The target was a plasmid stabilization protein from Actinomycetes, or possibly one domain of it: MSDWTWEYLPDAENVVGGLDPQIKHDVERLAQRLADAAAVKYLGDPPIHESGVSRLLDHAEGRLIVWYQEHRRLTTVLIIRVQHWPESDAP

The starting binder was a nanobody (VHH): EVQLVESGGGVVQPGGSLRLSCVASRIDFSLLFMAWYRQTPGNQRDWLATISNRGRIAYADSVKGRFTVSRDNAKNTVYLQMNSLRPEDTALYYCRDDIFDYWGQGTLVTVSS

The predicted pose of the binder on its target:
């Protein structure tokens, strides 16, 4: 089991408040996978330098891009921004 | 520009208590994960505690049980309550914003009989 969790920064309303419920669910499933991945990435508990917060990272999946940071001292993935883009050939 | 200003440092006897404050200005405090560090001459800054914008907290083992971090979002302020102080707690204490990497200038704590 991973000790890593995830949160929206500053909160869900600011990050995903305007998105359809299905897109929000997609974001939250992705966020959990990013937290699980961070738990694996930091196995062995390598030394923490400075704040223990990663540079700004992004993950693109389908029509979503999610920007996030990994906070090692709190074992938390911080979801900062989400972009959902339209299909280029929408009916 | 963004400023973090620590206060509350001073001289205290071993076993005493002290509360430090750090006020953030010119930034949305709800975005900030605030942390406390300390530094002695010739050494790197040691991490002490972090508090998320929502109140999740982590402590360094060296201060767990003696120090308590808290925040008051209405006052844009983070606090460090230090109890059972020891001479080895003598240091320059800094607050930091972990998300945007802003530092305060520090407040000096001296624990001496």

Residues are numbered sequentially along each chain, not by an antibody scheme. The site combined target strand residues, including Glu7, His71, Thr76 and Leu78, with loop residues such as Leu9, Pro10, Ser51 and Leu74. All three of the binder's CDR loops and part of its framework met this surface. Every structure and binding effect here was computed, and none was tested experimentally.

## Round 1: Arg54→Pro

The binder's Arg54, in CDR2, hydrogen-bonded to the backbone of target Pro10 and rested against Asp11. By the model's reckoning, the Arg54→Pro variant was a weaker binder than the starting design, which remained the running best. It could not be placed reliably on the target. Proline cannot donate a hydrogen bond and may also have distorted the loop.

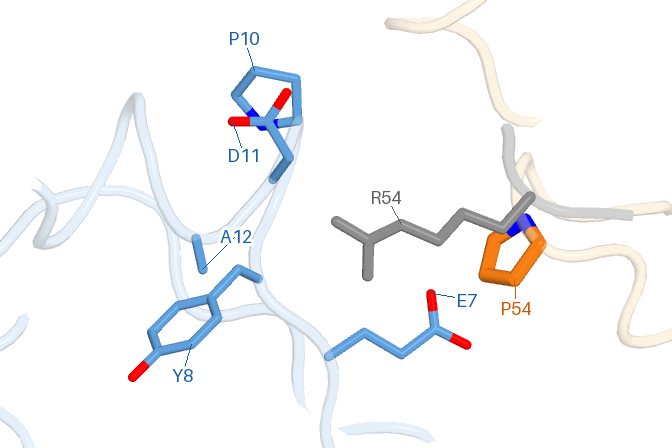
Arg54→Pro beside target Glu7, Tyr8, Pro10, Asp11 and Ala12, with the old side chain gray, the new one orange and target residues blue. Dashes in these pictures mark polar contacts in a single prediction; the description keeps to bonds found in a majority of the models.

## Round 2: Ser52→Phe

Ser52 of CDR2 only grazed target Leu74. The predicted interaction suffered greatly with Ser52→Phe, and no dependable binding geometry emerged. There was probably too little room for a ring.

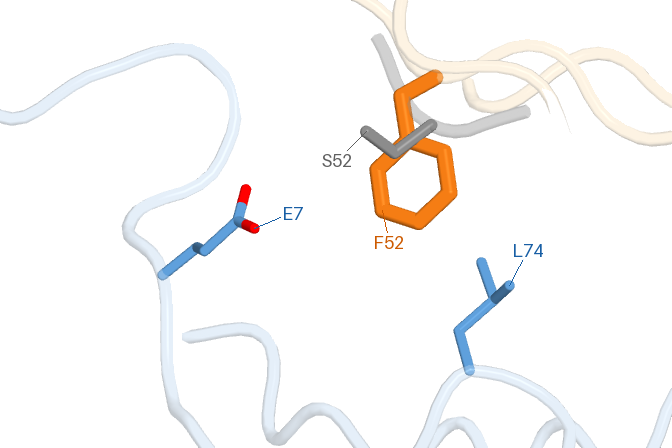
Ser52→Phe near target Glu7 and Leu74.

## Round 3: Leu31→Ile/Ile57→Ala

Leu31 of CDR1 lay against target Pro10, while Ile57 of CDR2 brushed target Leu74. The variant was predicted to be affinity-enhancing and became the running best.

Both new residues kept those contacts, but the framework shifted its grip. Binder Gln44 met target His49, Asp46 met target Ile48, and Trp47 formed a backbone-to-backbone hydrogen bond with Ile48. The binder gave up hydrogen bonds from Tyr37 to target Glu50 and Asn53 to target Pro10, and Asp98's contact with target Ser51. The new seating may explain the gain, though neither replacement could be credited alone.

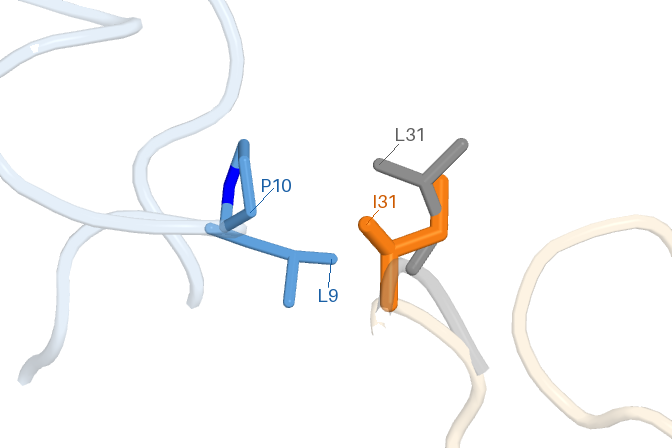
Leu31→Ile beside target Leu9 and Pro10.

## Round 4: Ile31→Leu/Arg54→Asn

Ile31 leaned on target Pro10, and Arg54 now only skimmed target Glu7, Tyr8 and Pro10. Predicted affinity after this pair stood far below that of the running best, with no trustworthy pose. Leucine had been compatible with the starting pose, which cast some suspicion on the shorter, uncharged Asn54.

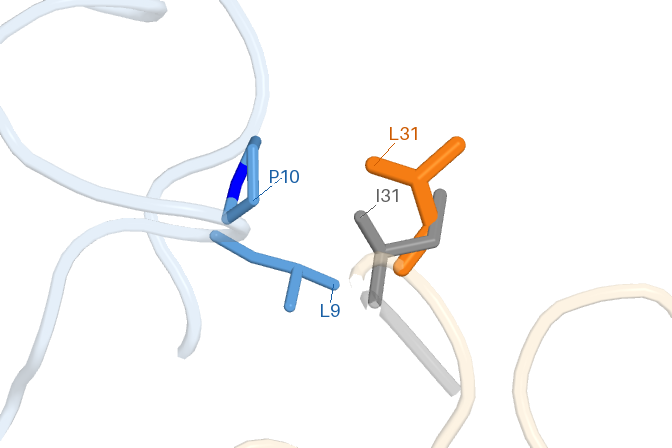
Ile31→Leu beside target Leu9 and Pro10.

## Round 5: Arg54→Lys/Ile99→Val

Arg54 lightly touched target Glu7, Tyr8 and Pro10, and Ile99 of CDR3 nestled against target Leu9. This variant gave a predicted loss of affinity. Lys54 just reached Pro10, and Val99, one carbon shorter, hardly met Leu9. Both replacements preserved chemical character but thinned the contacts, so either could have been responsible.

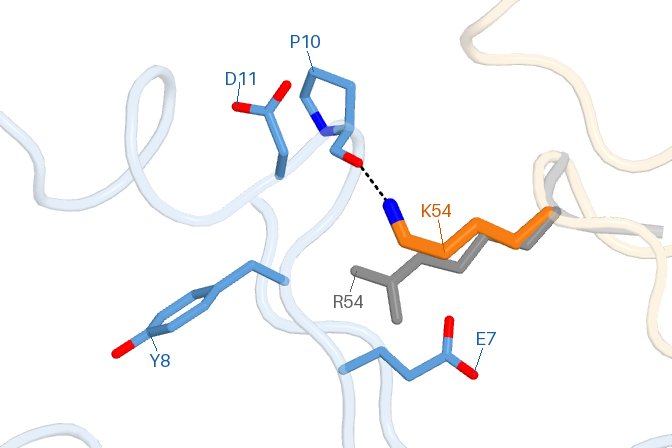
Arg54→Lys near target Glu7, Tyr8, Pro10 and Asp11.

## Round 6: Ala57→Thr

Ala57 made marginal contact with target Leu74. The model judged Ala57→Thr a weaker binder than the running best.

Thr57 touched Leu74 just as lightly, but the framework contacts with target Ile48 and His49 vanished, and binder Tyr37 engaged target Glu50 and Ser51 instead. This resembled the starting arrangement with Ile57, suggesting that a β-branched side chain here altered how the whole binder sat.

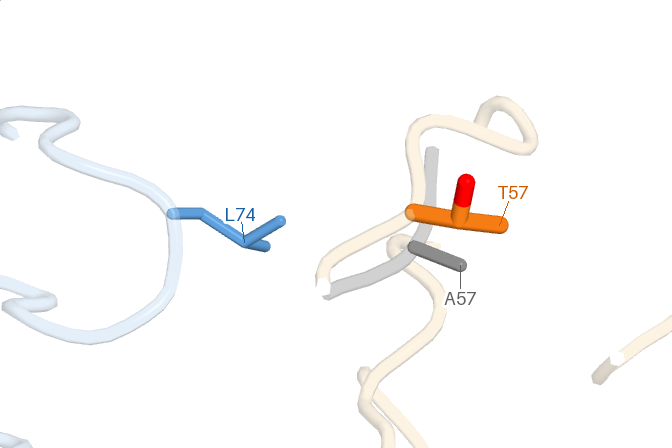
Ala57→Thr beside target Leu74.

## Round 7: Phe33→Gly/Arg56→Asn

Phe33 of CDR1 covered target His71, Leu74 and Leu78. Arg56 of CDR2 formed a salt bridge with target Glu7, lay along Leu74, and hydrogen-bonded to its backbone and to Thr76. The modelled interaction suffered severely, and the binder found no convincing position. Stripping a ring from a largely hydrophobic patch was a plausible cause, but the salt bridge was removed too.

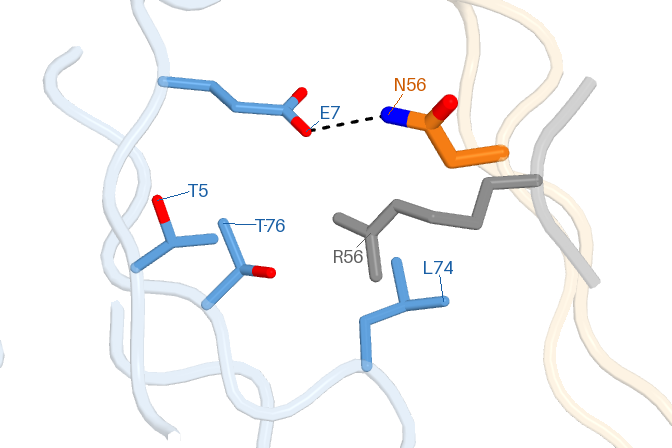
Arg56→Asn near target Thr5, Glu7, Leu74 and Thr76.

## Round 8: Arg96→Asn/Asp98→Tyr

In CDR3, Arg96 grazed target Ser51 and Val53, while Asp98 pressed on Val53 and hydrogen-bonded to target His71. The model classed this variant as affinity-lowering. Asn96 made no lasting contact, and Tyr98 lay against Val53 and His71 without the hydrogen bond. Ring packing may have been a poor substitute for a carboxylate beside the histidine.

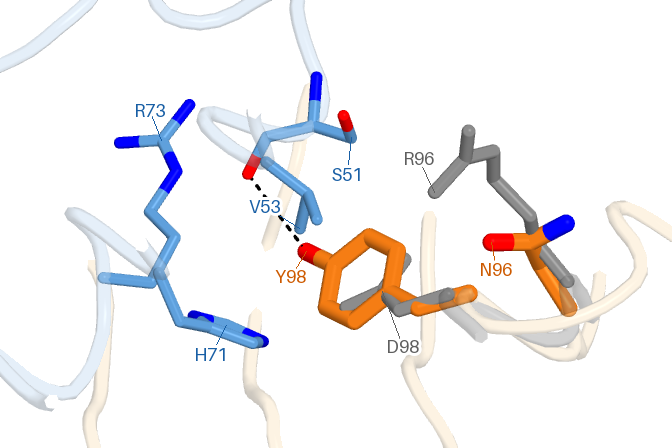
Asp98→Tyr/Arg96→Asn near target Ser51, Val53, His71 and Arg73.

## Round 9: Arg96→Asn/Asp98→Glu

The same two binder residues were replaced, Arg96 near target Ser51 and Val53, and Asp98 against Val53 and His71. Computed affinity stood above that of the running best, and both replacements were carried forward.

Asn96 again sat clear of the target. Glu98 retained the Val53 contact and the His71 hydrogen bond, and binder Arg54 gained a bond to the backbone of target Tyr8. Only position 98 differed from round 8, so glutamate outperformed tyrosine, probably by keeping a carboxylate near His71.

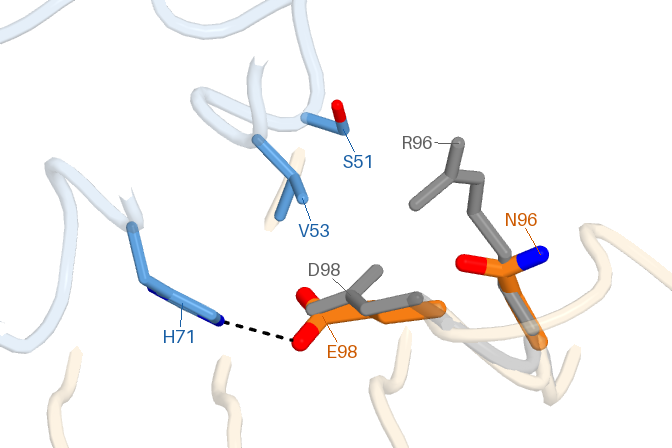
Asp98→Glu/Arg96→Asn near target Ser51, Val53 and His71.

## Round 10: Phe33→Gln/Ser52→Arg

Phe33 contacted target Leu9, His71, Leu74 and Leu78, and Ser52 brushed Leu74. The result was a large predicted loss of affinity, without a reliable pose. Polar glutamine likely suited the leucines poorly, and arginine may have crowded position 52.

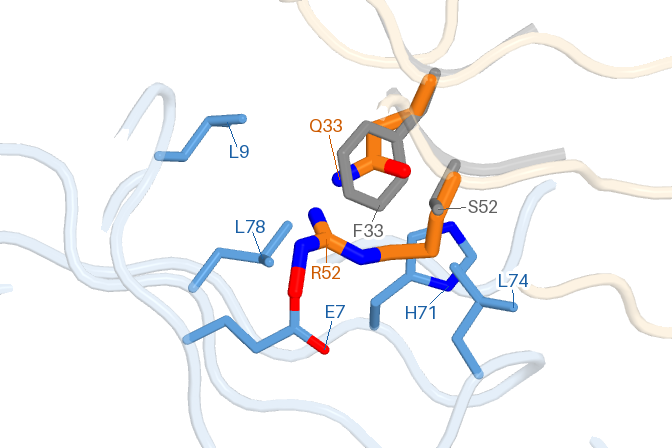
Phe33→Gln/Ser52→Arg near target Glu7, Leu9, His71, Leu74 and Leu78.

## Round 11: Ser52→Thr

Ser52 still lay at the edge of target Leu74. By the model's estimate, Ser52→Thr was a much weaker binder than the running best. Thr52 itself still grazed Leu74, but binder Thr50 lost its packing against that residue and Arg56 lost its bond to the Leu74 backbone. One extra methyl group apparently disturbed the neighboring CDR2 contacts.

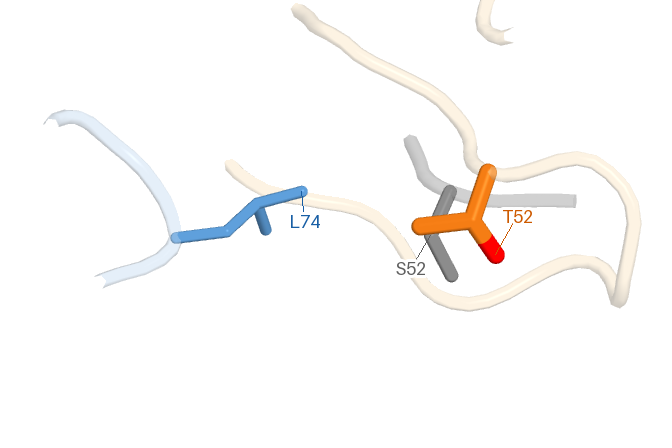
Ser52→Thr beside target Leu74.

## Round 12: Phe33→Trp/Asp101→Gly

Phe33 sat among target Leu9, His71, Leu74 and Leu78, whereas Asp101 of CDR3 had no persistent target contact. The predicted interaction benefited, making this the running best.

Trp33 kept His71, Leu74 and Leu78 and exchanged Leu9 for Thr76, while Gly101 stayed off the target. Binder Ala58 took over from Thr50 against Leu74, and Arg54 and Arg56 lost their bonds to the target backbone at Tyr8 and Leu74. The larger ring may have filled the patch better, although a contribution from Gly101 could not be excluded.

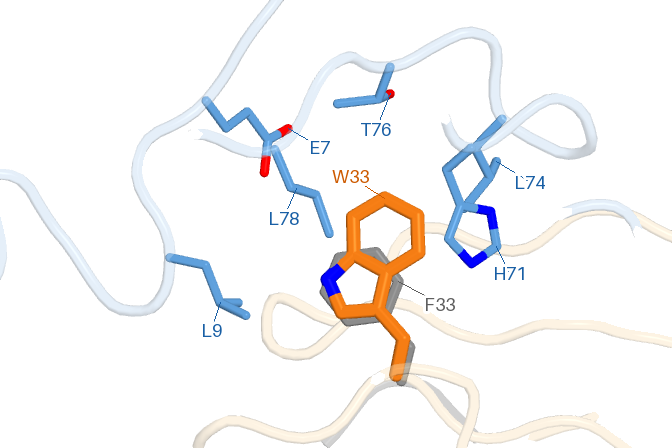
Phe33→Trp among target Glu7, Leu9, His71, Leu74, Thr76 and Leu78.

## Round 13: Ile31→Lys/Ala58→Val

Ile31 rested on target Pro10, and Ala58 on target Leu74. The variant was predicted to be strongly affinity-lowering. Lys31 still met Pro10, and Val58 added target Arg73, but binder Arg54 lost a salt bridge with target Glu7 and a bond to the Pro10 backbone. These indirect polar losses may have outweighed the added packing.

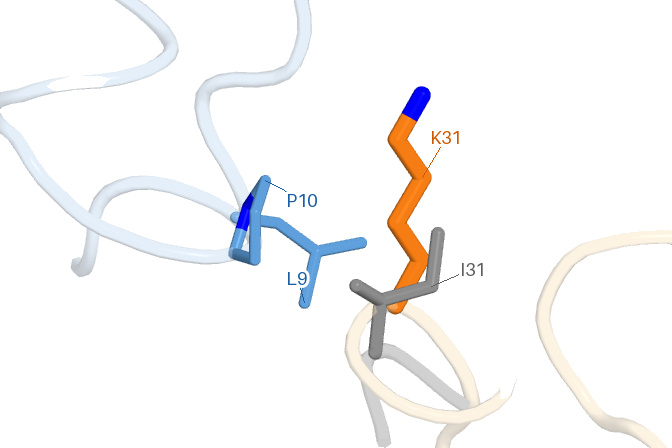
Ile31→Lys beside target Leu9 and Pro10.

## Round 14: Arg56→Asn/Ala57→Pro

Arg56 paired with target Glu7, lay on Leu74 and hydrogen-bonded to Thr76, while Ala57 skimmed Leu74. Modelled affinity stood about level with that of the running best, which was retained.

Both new residues only brushed Leu74, and binder Ala58 gained target Arg73. The contacts did not readily explain this tolerance, though proline may have compensated by stiffening the loop. In hindsight, Gly33 looked the likelier culprit in round 7.

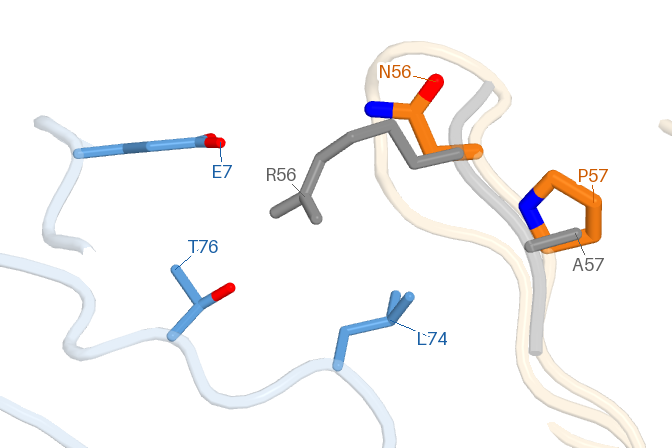
Arg56→Asn/Ala57→Pro near target Glu7, Leu74 and Thr76.

## Round 15: Trp33→Phe/Arg56→Ser

Trp33 spanned target His71, Leu74, Thr76 and Leu78, and Arg56 engaged Glu7, Leu74 and Thr76. The pair produced a large computed loss of affinity. Phe33 fell short of Thr76, Ser56 merely grazed Leu74, and binder Thr50 replaced Ala58 against Leu74. Losing the salt bridge and both links to Thr76 together was probably too costly.

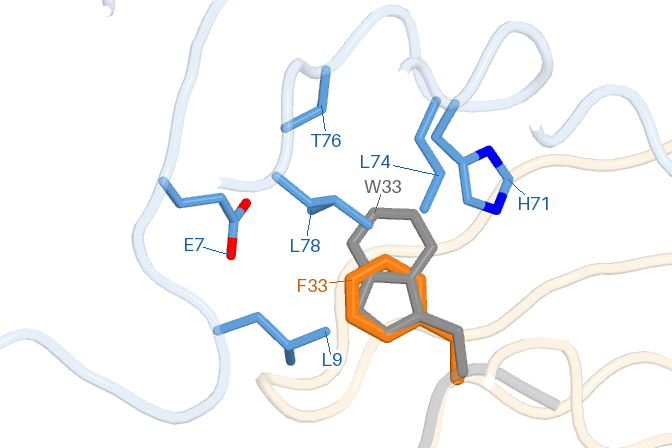
Trp33→Phe among target Glu7, Leu9, His71, Leu74, Thr76 and Leu78.

## Round 16: Ala57→Ser/Ile99→Lys

Ala57 bordered target Leu74, while Ile99 pressed against target Leu9 and hydrogen-bonded through its backbone to Gln69. The model rated the variant a far weaker binder than the running best. Ser57 kept its faint contact, but Lys99 had no stable partner. Putting a charge beside Leu9 seemed the likelier cause, though it was not isolated.

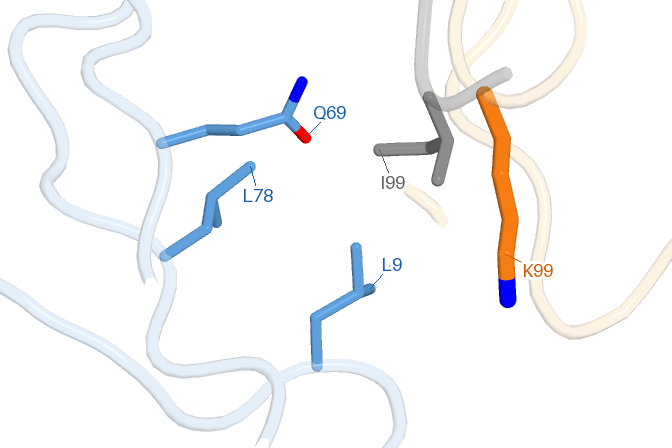
Ile99→Lys near target Leu9, Gln69 and Leu78.

## Round 17: Trp33→His

Trp33 lay across target His71, Leu74, Thr76 and Leu78. The computed interaction suffered heavily with Trp33→His. His33 held only Leu78, Thr50 again replaced Ala58 against Leu74, and Arg54 regained its bond to target Tyr8. A small, polar ring apparently could not cover this patch.

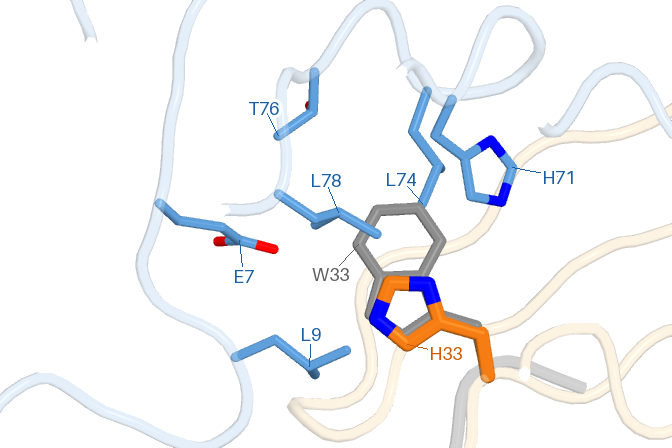
Trp33→His among target Glu7, Leu9, His71, Leu74, Thr76 and Leu78.

## Round 18: Thr50→Arg/Arg56→Val

Thr50 of CDR2 lightly touched target His71, Arg73 and Leu74, and Arg56 held Glu7, Leu74 and Thr76. The variant was predicted to be sharply affinity-lowering, and its pose was uncertain. Arg50 may have brought unwelcome bulk and positive charge near Arg73, while valine could not supply Arg56's polar bonds.

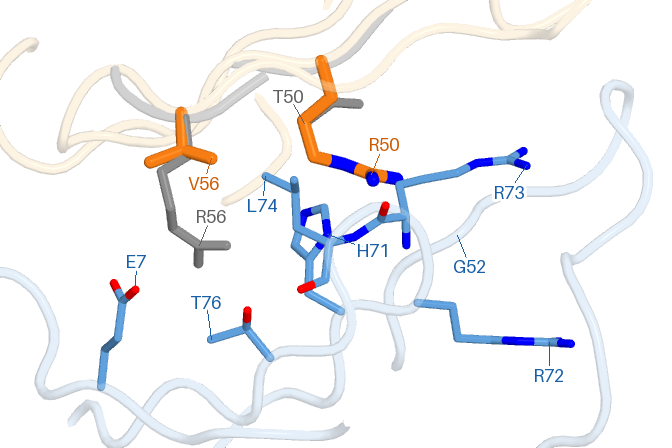
Thr50→Arg/Arg56→Val laid onto the earlier design's pose, near target Glu7, Gly52, His71, Arg72, Arg73, Leu74 and Thr76.

## Round 19: Asn96→Arg

Asn96 had no regular contact with the target. Predicted affinity after Asn96→Arg stood above that of the running best, and the replacement was kept. The restored arginine just reached target Ser51, and binder Tyr37 settled against that serine, a modest change that may explain the gain. This suggested that Glu98 had driven round 9, with Asn96 merely carried along.

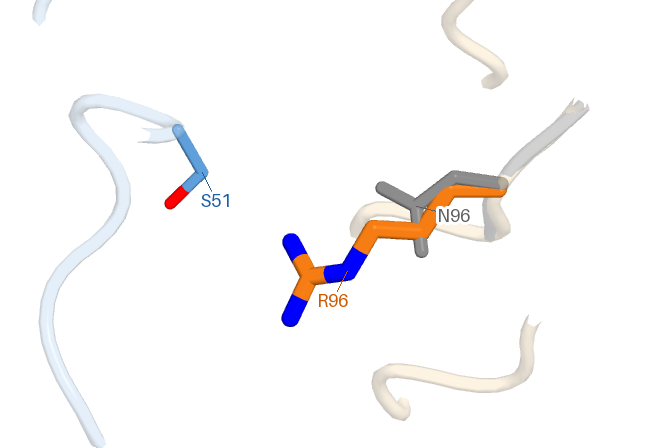
Asn96→Arg beside target Ser51.

## The resulting design

The round 19 variant was the overall best: EVQLVESGGGVVQPGGSLRLSCVASRIDFSILWMAWYRQTPGNQRDWLATISNRGRAAYADSVKGRFTVSRDNAKNTVYLQMNSLRPEDTALYYCRDEIFGYWGQGTLVTVSS

It carried Leu31→Ile/Phe33→Trp/Ile57→Ala/Asp98→Glu/Asp101→Gly and was predicted to bind far better than the start, with a confidently modelled interface.

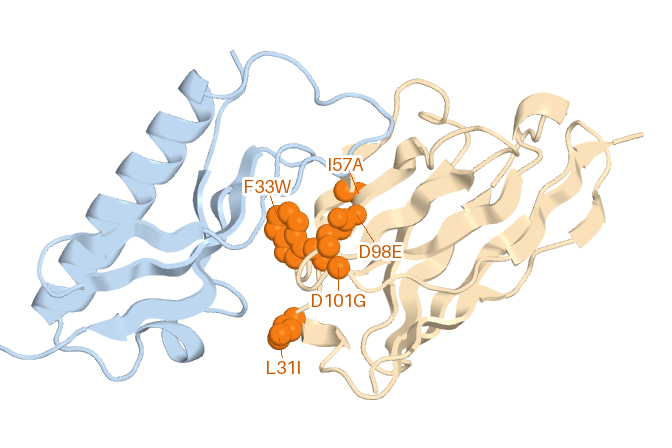
The final complex, with the target pale blue, the binder pale orange and side chains that differ from the start as orange spheres.

The predictions favored a large aromatic residue at binder position 33, covering target His71, Leu74, Thr76 and Leu78, flanked by isoleucines at 31 and 99 against target Pro10 and Leu9. They favored glutamate at 98, which ended against target Val53, although its His71 hydrogen bond was not evident in the final model. Arginine was preferred at 96, near target Ser51, and at 54, facing target Glu7. Arg56 also paired with Glu7 and bonded to Thr76, but Asn56 was tolerated alongside Pro57.

The favored designs kept Ser52, Ala57 and Ala58 small around target Leu74, and seated framework residues 44, 46 and 47 on target Ile48 and His49. The clearest things to avoid were extra bulk at 52, threonine at 57, proline at 54 and a small or polar side chain at 33. Positive charges at 31, 50 and 99 also fared badly in the predictions, though only in paired replacements.